User: An arginine on a loop of the target, an aminotransferase class IV from Haemophilus, meets an aromatic ring, an amide and an acid from my starting nanobody.

Target: MSQFPVFETIAILDGIPQNLAFHQARMDNAIEKLFKQTSVFNLAEIIQVPERYQNGLVRCRIDYNQQDYHIIFSVYQKREIKSYQAVYFDTLDYIFKYSNRENFDLIKIEKDEAIIIQNGKVTDCRVGNLLFLKNNIWYSPKDYLLKGTQLSYLLSQNKIKLVEIKIEDLHQYEKIMMINAMNPFDESRAISTQHITL

Starting nanobody: EVQLLESGGGLVQPGGSLRLSCAASGRINGIFTMAWFRQAPGKERELVSEINSEGNTYYADSVKGRFTISRDNSKNTLYLQMNSLKPEDTAVYYCNALLQVNRINVDYWGQGTLVTVSS

Co-folded model of the target and the binder:
Amino acid sequence: MSQFPVFETIAILDGIPQNLAFHQARMDNAIEKLFKQTSVFNLAEIIQVPERYQNGLVRCRIDYNQQDYHIIFSVYQKREIKSYQAVYFDTLDYIFKYSNRENFDLIKIEKDEAIIIQNGKVTDCRVGNLLFLKNNIWYSPKDYLLKGTQLSYLLSQNKIKLVEIKIEDLHQYEKIMMINAMNPFDESRAISTQHITL
Amino acid sequence: EVQLLESGGGLVQPGGSLRLSCAASGRINGIFTMAWFRQAPGKERELVSEINSEGNTYYADSVKGRFTISRDNSKNTLYLQMNSLKPEDTAVYYCNALLQVNRINVDYWGQGTLVTVSS
């Protein structure tokens, strides 16, 4: 059993943690719901970015429980996603950001990333939330598994709309984009839905 | 409290290969990233490659595809396999460990091992 059952992944851009308030809120909620305790951590105080990571994009991973945490920094190398593959997985449960990701390891795909389908509805990919473009409006599945911090940010800015997205309706959308803390909204990363394999 | 001992440096011809090793000892349980840096004469020390405790790796553009970093946790040893060496790779190579002590990030450095790429 992991000593730290949940984690956060926080982008450090040019030495500055991104979207810290959203990460703090998710951490506080996880501690309250999973451990039935008030959160005692202040991310602004515990994240001290090493001097070597003051430039560029750096991944900050914090594994935590109700009393303690462990922080890892690493230089982040972005990888392009050029294709998606739909995968049916009705029983997948990921409502907190659990450190145990064994259920995601069950997903076997030949494409770059999975689109997880539950009960005929689009949810998430393995590493984040999904955005879909239709008629100049970006939509995200309301049936997401985990409310990502980038998703929360975009909703707070009214830049996206939550909607039920059925698998049979995917090709009504023009483009798809994966988002997570390390890969924020950026239209240059969007690809045609023609690269989705059903 | 963390001791890093490099080995494997030497003189090699262009196109050749070397494997650097760094044995870590002491209070190593808090190490979350190990890295190789290098410093050529008259230049600032630069990051060559790093590997974190999750196994994620990073390579500087100048060495990508030619160098491979790895770590043997059973031996607490960091490796750098350097292939297709060029005169520009000539430098003192330093092993580095980054760890958290009492919630403060601390760097430990080895003494360095010289790599000379010359005909």
């Amino acid at each position: 059993m992991s000593q730290f059952p949940v984690f956060e992944t926080i982008a450090i851009l040019d030495g500055i943690p991104q979207n810290l308030a959203f990460h703090q809120a998710r951490m506080d909620n996880a501690i309250e719901k999973l451990f039935k305790q008030t959160s005692v951590f202040n991310l602004a105080e515990i994240i001290q970015v090493p001097e070597r990571y003051q430039n560029g994009l750096v991944r900050c991973r914090i594994d935590y429980n109700q009393q303690d945490y462990h922080i890892i920094f690493s230089v982040y190398q972005k990888r392009e996603i050029k294709s998606y593959q739909a995968v049916y997985f009705d029983t997948l449960d990921y409502i907190f950001k659990y450190s145990n990701r064994e259920n995601f390891d069950l997903i076997k795909i030949e494409k770059d990333e999975a689109i997880i389908i539950q009960n005929g509805k689009v949810t998430d990919c393995r590493v984040g939330n999904l955005l879909f473009l239709k008629n100049n409006i970006w939509y995200s599945p309301k049936d997401y598994l985990l409310k990502g911090t980038q998703l929360s940010y975009l909703l707070s800015q009214n830049k996206i709309k939550l909607v039920e997205i059925k698998i049979e309706d995917l090709h009504q959308y023009e483009k798809i984009m994966m988002i997570n803390a390390m890969n924020p909204f950026d239209e240059s990363r969007a690809i045609s839905t023609q690269h989705i394999t059903l | 409290e963390v001791q890093l001992l490099e080995s494997g440096g030497g003189l090699v011809q262009p196109g050749g290969s070397l494997r650097l090793s760094c044995a870590a000892s002491g209070r190593i349980n808090g190490i979350f990233t190990m890295a190789w840096f290098r410093q050529a004469p008259g230049k600032e020390r630069e990051l060559v490659s790093e590997i974190n405790s999750e196994g994620n790796t990073y390579y500087a553009d100048s060495v990508k595809g030619r160098f491979t970093i790895s770590r043997d946790n059973s031996k607490n040893t960091l490796y750098l396999q350097m292939n297709s060496l060029k005169p520009e790779d000539t430098a003192v190579y330093y092993c580095n460990a980054l760890l958290q002590v009492n919630r403060i990030n601390v760097d430990y450095w080895g003494q360095g091992t010289l790599v000379t790429v010359s005909s």

What surrounds that arginine?

Model: Numbering sequentially along each chain, it is the target's Arg52, between Pro50 and Tyr53. Nearby, a target strand presents Ile72, Phe73, Ser74 and Val75, with Arg59 and Arg61 on a neighbouring strand. Every structure and binding effect here comes from a computer prediction, not a measurement. Each variant mutates the parent, meaning the best binder so far.

User: Would Glu50 to Tyr with Asn52 to Leu hurt how this binder sticks to the target?

Model: Yes, it's predicted to hurt. In the parent's CDR2, Glu50 hydrogen bonds to the target's Tyr53 and Val75 backbone, while Asn52 rests on the target's Ser74. The variant has no reliable placement. Greasier side chains may suit this polar spot poorly, so the parent stays.

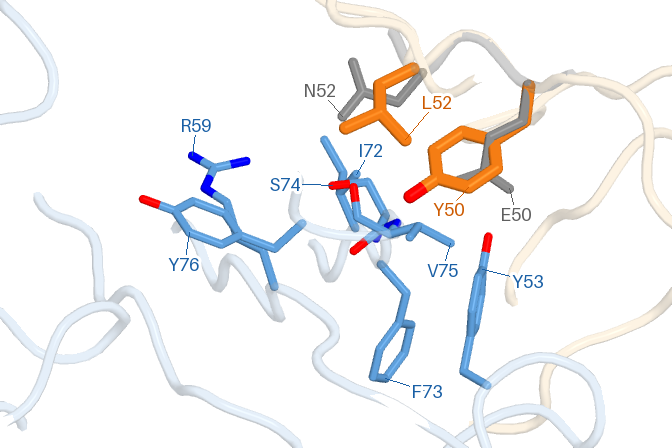
Glu50 to Tyr and Asn52 to Leu overlaid on the parent's pose near target Tyr53, Ser74 and Val75, with old side chains gray, new ones orange and target residues blue. The close-ups each come from a single predicted structure, whose polar contacts are dashed; the text counts only contacts that most of the models share.

User: True or false: Phe32 to Arg, Tyr58 to Phe and Asp107 to Arg would cost some binding.

Model: True, predicted binding drops, and the variant doesn't dock convincingly. Phe32 in CDR1 covers the target's Ile72 and Phe73, Tyr58 in CDR2 its Val75 and Gln77, and Asp107 in CDR3 pairs with its Arg52. Turning that salt bridge into like charges is a plausible cause, though not isolated.

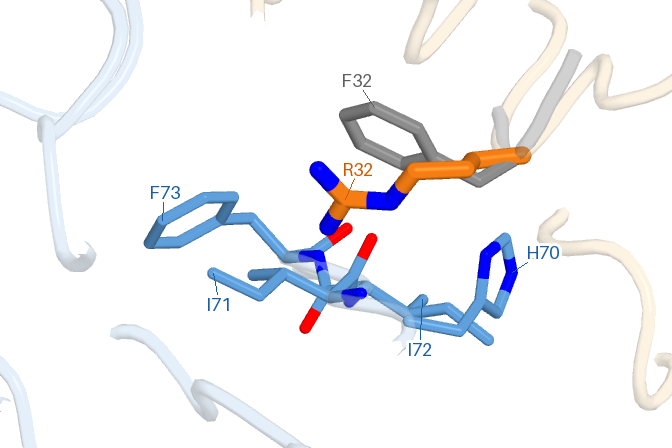
Phe32 to Arg overlaid on the parent's pose, beside target Ile72 and Phe73.

User: Is it correct that Thr33 to Val with Asp107 to Glu outperforms the parent?

Model: Correct, it is predicted to bind better and becomes the parent. Position 33 trades a hydrogen bond to the target's Phe73 backbone for packing against its Ser74. The longer Glu107 keeps the salt bridge, and the binder's Gln100 gains a hydrogen bond to the target's Ile71 backbone. Either mutation could be responsible.

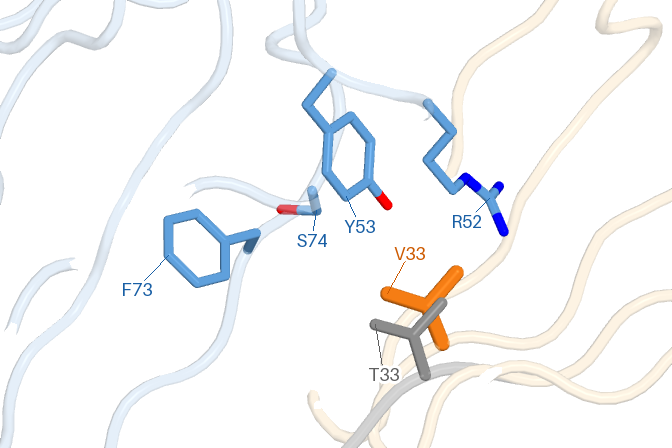
Thr33 to Val, near target Phe73 and Ser74.

User: Can you tell me whether Val33 to Trp, Ser53 to Ala and Leu98 to Ile improve or worsen binding?

Model: They worsen predicted binding sharply, leaving no dependable pose. In the parent, Val33 lies against the target's Ser74, Ser53 grazes its Ile72, and Leu98 leans on its Arg52 and Tyr53. Tryptophan may be too bulky for valine's place, but the other mutations could contribute.

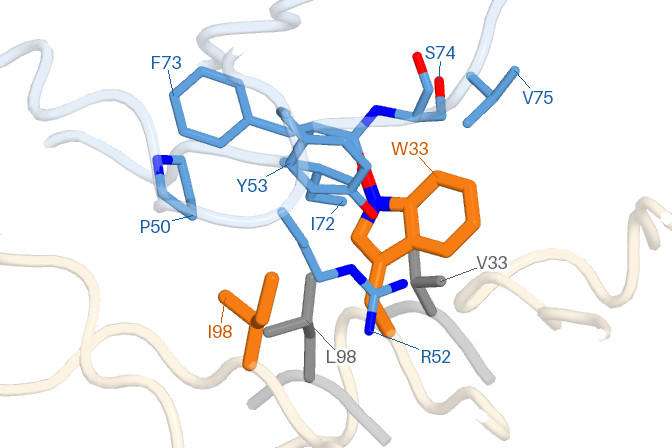
Val33 to Trp and Leu98 to Ile, near target Arg52, Tyr53 and Ser74.

User: Is binding lost with Phe32 to Tyr?

Model: No, it's preserved in the prediction. The ring still covers the target's Ile72 and Phe73 and adds a hydrogen bond to the Phe73 backbone. Packing grows at binder positions 105 and 107, but Asn52 loses the target's Ser74 and Glu54 loses its Arg59. These shifts may cancel, and the parent is unchanged.

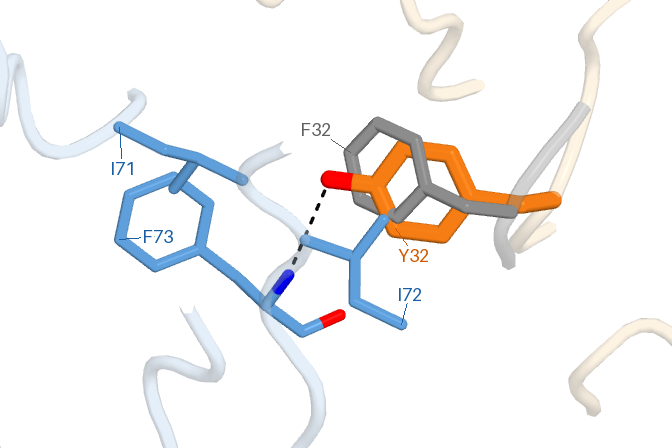
Phe32 to Tyr, beside target Ile72 and Phe73.

User: Estimate whether Tyr58 to Trp improves, impairs or maintains binding.

Model: It likely maintains predicted binding. Either ring lies on the target's Val75, so the larger one finds no new partner, and the binder's Gln100 loses its hydrogen bond to the target's Ile71. The mutation isn't kept.

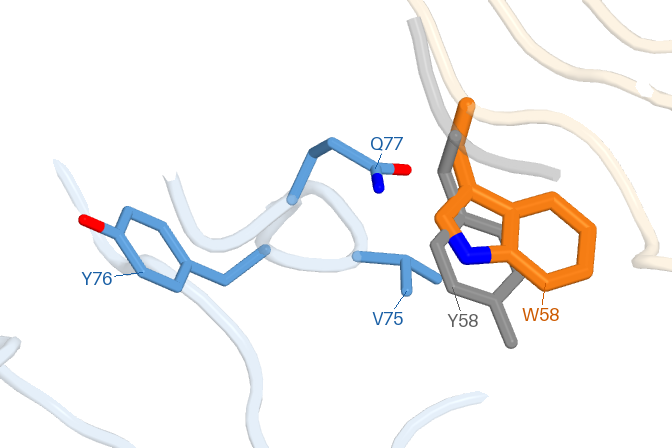
Tyr58 to Trp, beside target Val75 and Gln77.

User: Would Phe32 to Tyr, Val33 to Thr and Gln100 to Glu hurt?

Model: Yes, they're expected to hurt. Tyr32 keeps the ring's packing, but Thr33 gives up the target's Ser74 and only brushes its surroundings. Glu100 loses the bond to the target's Ile71 backbone, perhaps because a carboxylate cannot donate hydrogen bonds as an amide can. Since Tyr32 alone was neutral, suspicion falls on the other two.

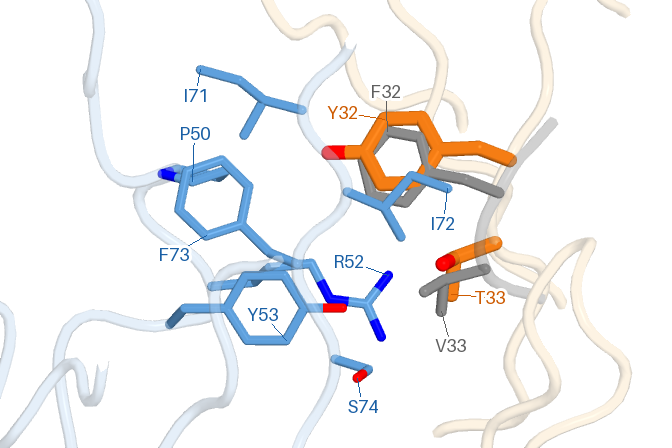
Phe32 to Tyr and Val33 to Thr, near target Ile72, Phe73 and Ser74.

User: True or false: Thr57 to Glu, Arg103 to Lys and Asn105 to Asp would cost binding.

Model: True, the predicted loss is large, with no trustworthy placement. Thr57 hardly reaches the target's Gln77, but Arg103 pairs with its Asp68 and lies on its Tyr69, while Asn105 bonds to its Gln48 backbone and touches its Pro50. Lysine lacks arginine's flat end and aspartate lacks asparagine's donor group, so CDR3 may lose both holds.

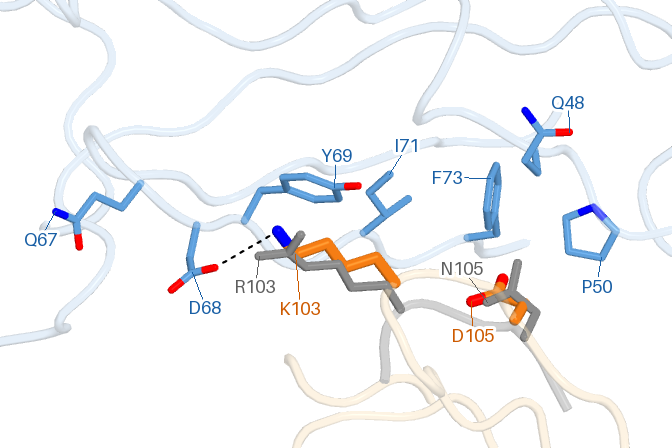
Arg103 to Lys and Asn105 to Asp, near target Gln48, Pro50, Asp68 and Tyr69.

User: Is it correct that Phe32 to Gln with Glu50 to Asp outperforms the parent?

Model: Incorrect, it is predicted to do far worse and finds no settled pose. The parent's Glu50 forms a salt bridge with the target's Arg52, hydrogen bonds to its Tyr53 and Val75, and packs along its strand. Aspartate may be too short for all that, while Gln32 removes the ring from the target's Ile72 and Phe73.

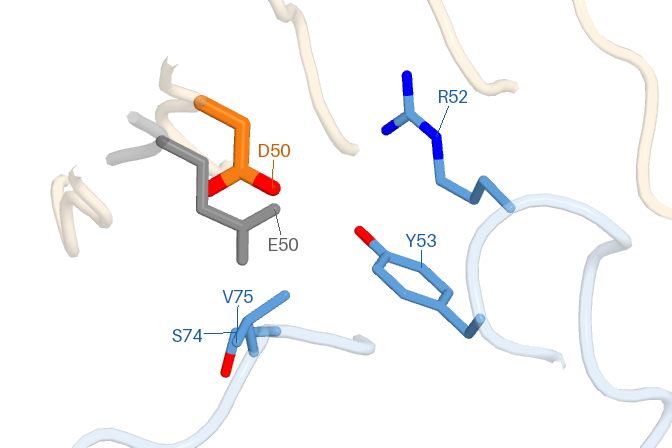
Glu50 to Asp, near target Arg52, Tyr53, Ser74 and Val75.

User: Do Phe32 to Tyr, Tyr58 to Trp and Leu98 to Ile improve or worsen binding?

Model: They improve predicted binding, and all three carry forward. Trp58 now reaches the target's Gln77 as well as Val75. Tyr32 stays on the target's Ile72 and Phe73, and Ile98 on its Arg52 and Tyr53. Both ring mutations were neutral alone, so the gain may come from Ile98 or from the combination.

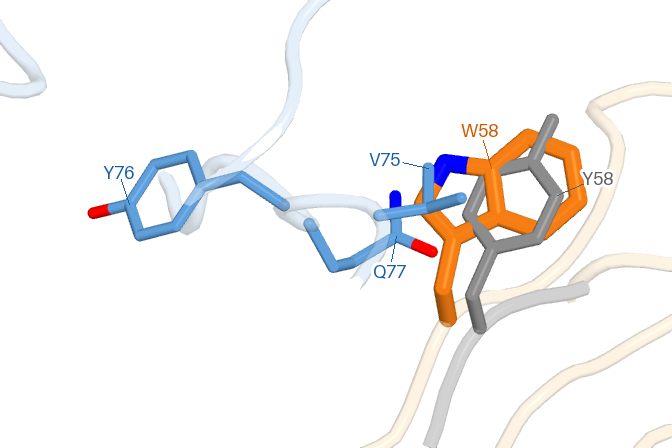
Tyr58 to Trp, beside target Val75 and Gln77.

User: Is binding lost with Tyr32 to Met?

Model: Yes, computed binding declines steeply, and the variant has no credible pose. Methionine is hydrophobic but flexible, which suggests that the target's Ile72 and Phe73 need a flat, rigid ring against them. Tyr32 stays.

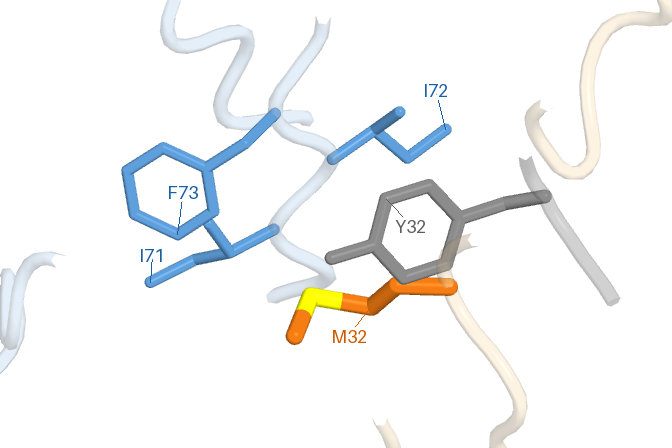
Tyr32 to Met, beside target Ile72 and Phe73.

User: Estimate whether Asn102 to Gly improves, impairs or maintains binding.

Model: It likely improves predicted binding, giving a new parent. Asn102 in CDR3 has no stable target contact, and glycine merely skims the target's Tyr69 and His70. Elsewhere, the binder's Tyr32 gains a bond to the target's Phe73 backbone and Val33 and Ile98 gain packing, while CDR2 loses some contacts. These don't clearly explain the gain, though glycine may let the loop bend more comfortably.

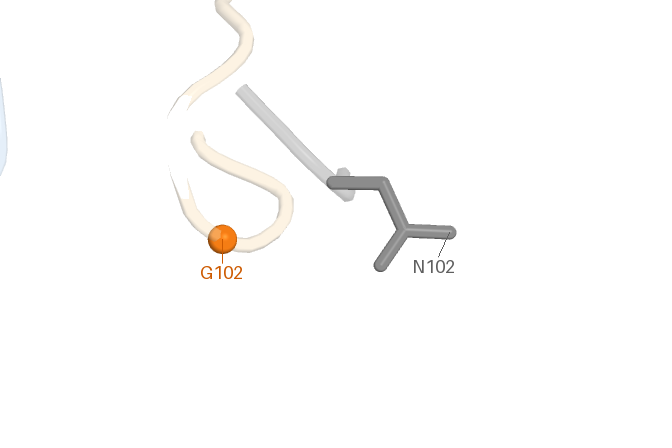
Asn102 to Gly, with no target residue close enough to be drawn.

User: Would Ser53 to Trp, Gln100 to Leu and Asn105 to His hurt?

Model: No, they're predicted to help, and this variant becomes the parent. Ser53 makes no lasting contact, whereas Trp53 spreads over the target's Arg61, Ile72, Phe73 and Ser74. Leu100 and His105 both give up hydrogen bonds to the target's Ile71 backbone, with Leu100 packing on its His70 and Ile72, and His105 on its Pro50 and Phe73. Covering more surface plausibly pays, though no single mutation can be credited.

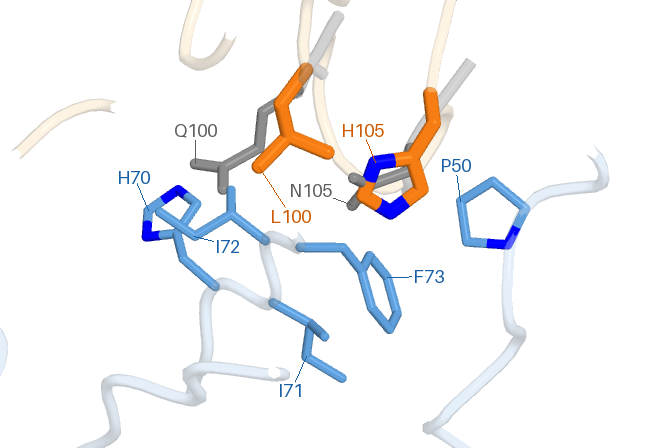
Asn105 to His and Gln100 to Leu, near target Pro50, His70, Ile72 and Phe73.

User: True or false: Tyr32 to Arg would cost binding.

Model: True, much of the predicted binding is lost. Arginine still touches the target's Ile72 but leaves its Phe73, as does the binder's Trp53. His105 regains a backbone hydrogen bond, apparently too little to compensate. As with methionine, the missing ring is the likely problem.

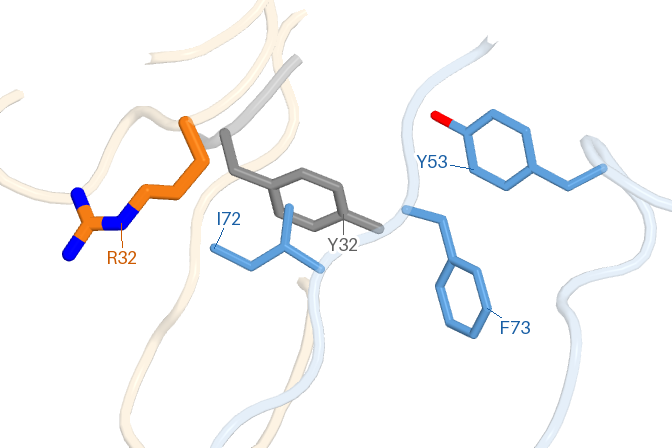
Tyr32 to Arg, near target Tyr53, Ile72 and Phe73.

User: Is it correct that Trp53 to Phe, Trp58 to Tyr and Ile98 to Leu outperform the parent?

Model: Incorrect, they underperform badly in the prediction. Phe53 keeps none of tryptophan's steady contacts, and Leu98 holds the target's Tyr53 but slips off its Arg52. Tyr58 still covers the target's Val75 and Gln77. Position 53 changes most visibly, which makes it the leading suspect without proving it.

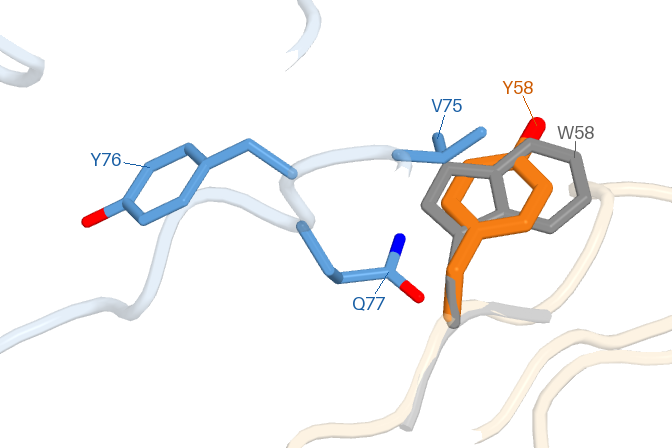
Trp58 to Tyr, beside target Val75 and Gln77.

User: Does Asn96 to Ser improve or worsen binding?

Model: Neither, the prediction looks neutral. Both residues, at the base of CDR3, hydrogen bond to the target's Arg52, so a small oxygen-bearing side chain seems sufficient. The parent keeps Asn96.

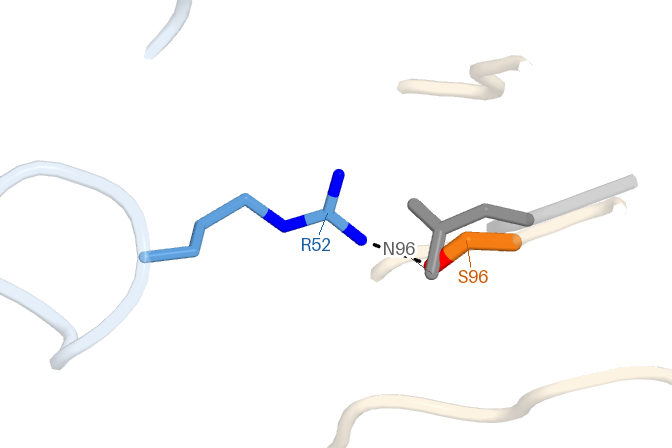
Asn96 to Ser, beside target Arg52.

User: Is binding lost with Ile98 to Asn?

Model: Yes, predicted binding falls heavily, and no pose is convincing. Ile98 nestles against the target's Arg52 and Tyr53, as leucine did in earlier parents. A polar amide probably cannot replace that hydrocarbon packing.

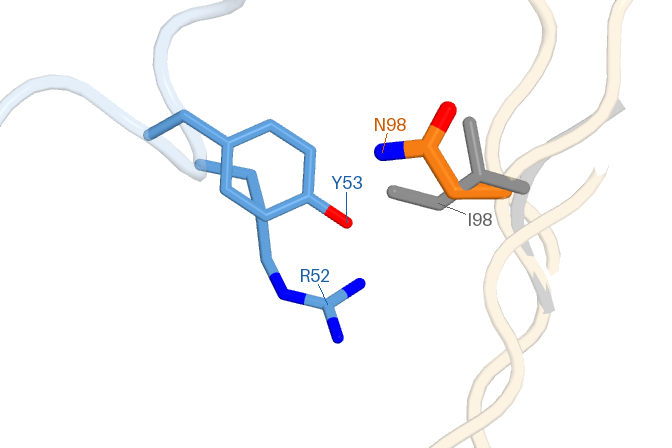
Ile98 to Asn overlaid on the parent's pose, near target Arg52 and Tyr53.

User: Which design comes out best?

Model: The current parent, which carries Tyr32, Val33, Trp53, Trp58, Ile98, Leu100, Gly102, His105 and Glu107. It is predicted to bind far better than the start, with a confidently modelled interface.

Final nanobody: EVQLLESGGGLVQPGGSLRLSCAASGRINGIYVMAWFRQAPGKERELVSEINWEGNTWYADSVKGRFTISRDNSKNTLYLQMNSLKPEDTAVYYCNAILLVGRIHVEYWGQGTLVTVSS

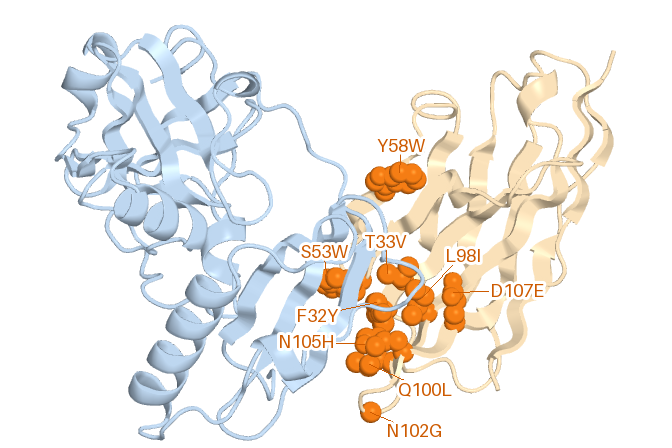
The whole final complex, with the target pale blue, the binder pale orange and side chains that differ from the start as orange spheres.

User: So what does this target want from a binder?

Model: The predictions favor surrounding the target's Arg52 with glutamates at binder positions 50 and 107, a small hydrogen-bonding residue at 96, and a branched hydrocarbon at 98. Along the target's strand, they favor Phe or Tyr at binder position 32 and glycine at 102 in the nearby loop.

Val33, Trp53, Trp58, Leu100 and His105 add a packed surface, though they entered in combinations and their separate worth is uncertain. At the edges, the best design pairs its Glu54 with the target's Arg59 and Arg61, and its Arg103 with the target's Asp68.

The clearest things to avoid are losing the ring at 32 and putting a polar amide at 98. Combined mutations also caution against replacing Glu50, bulk at 33, a smaller ring at 53, positive charge at 107, and Lys103 with Asp105.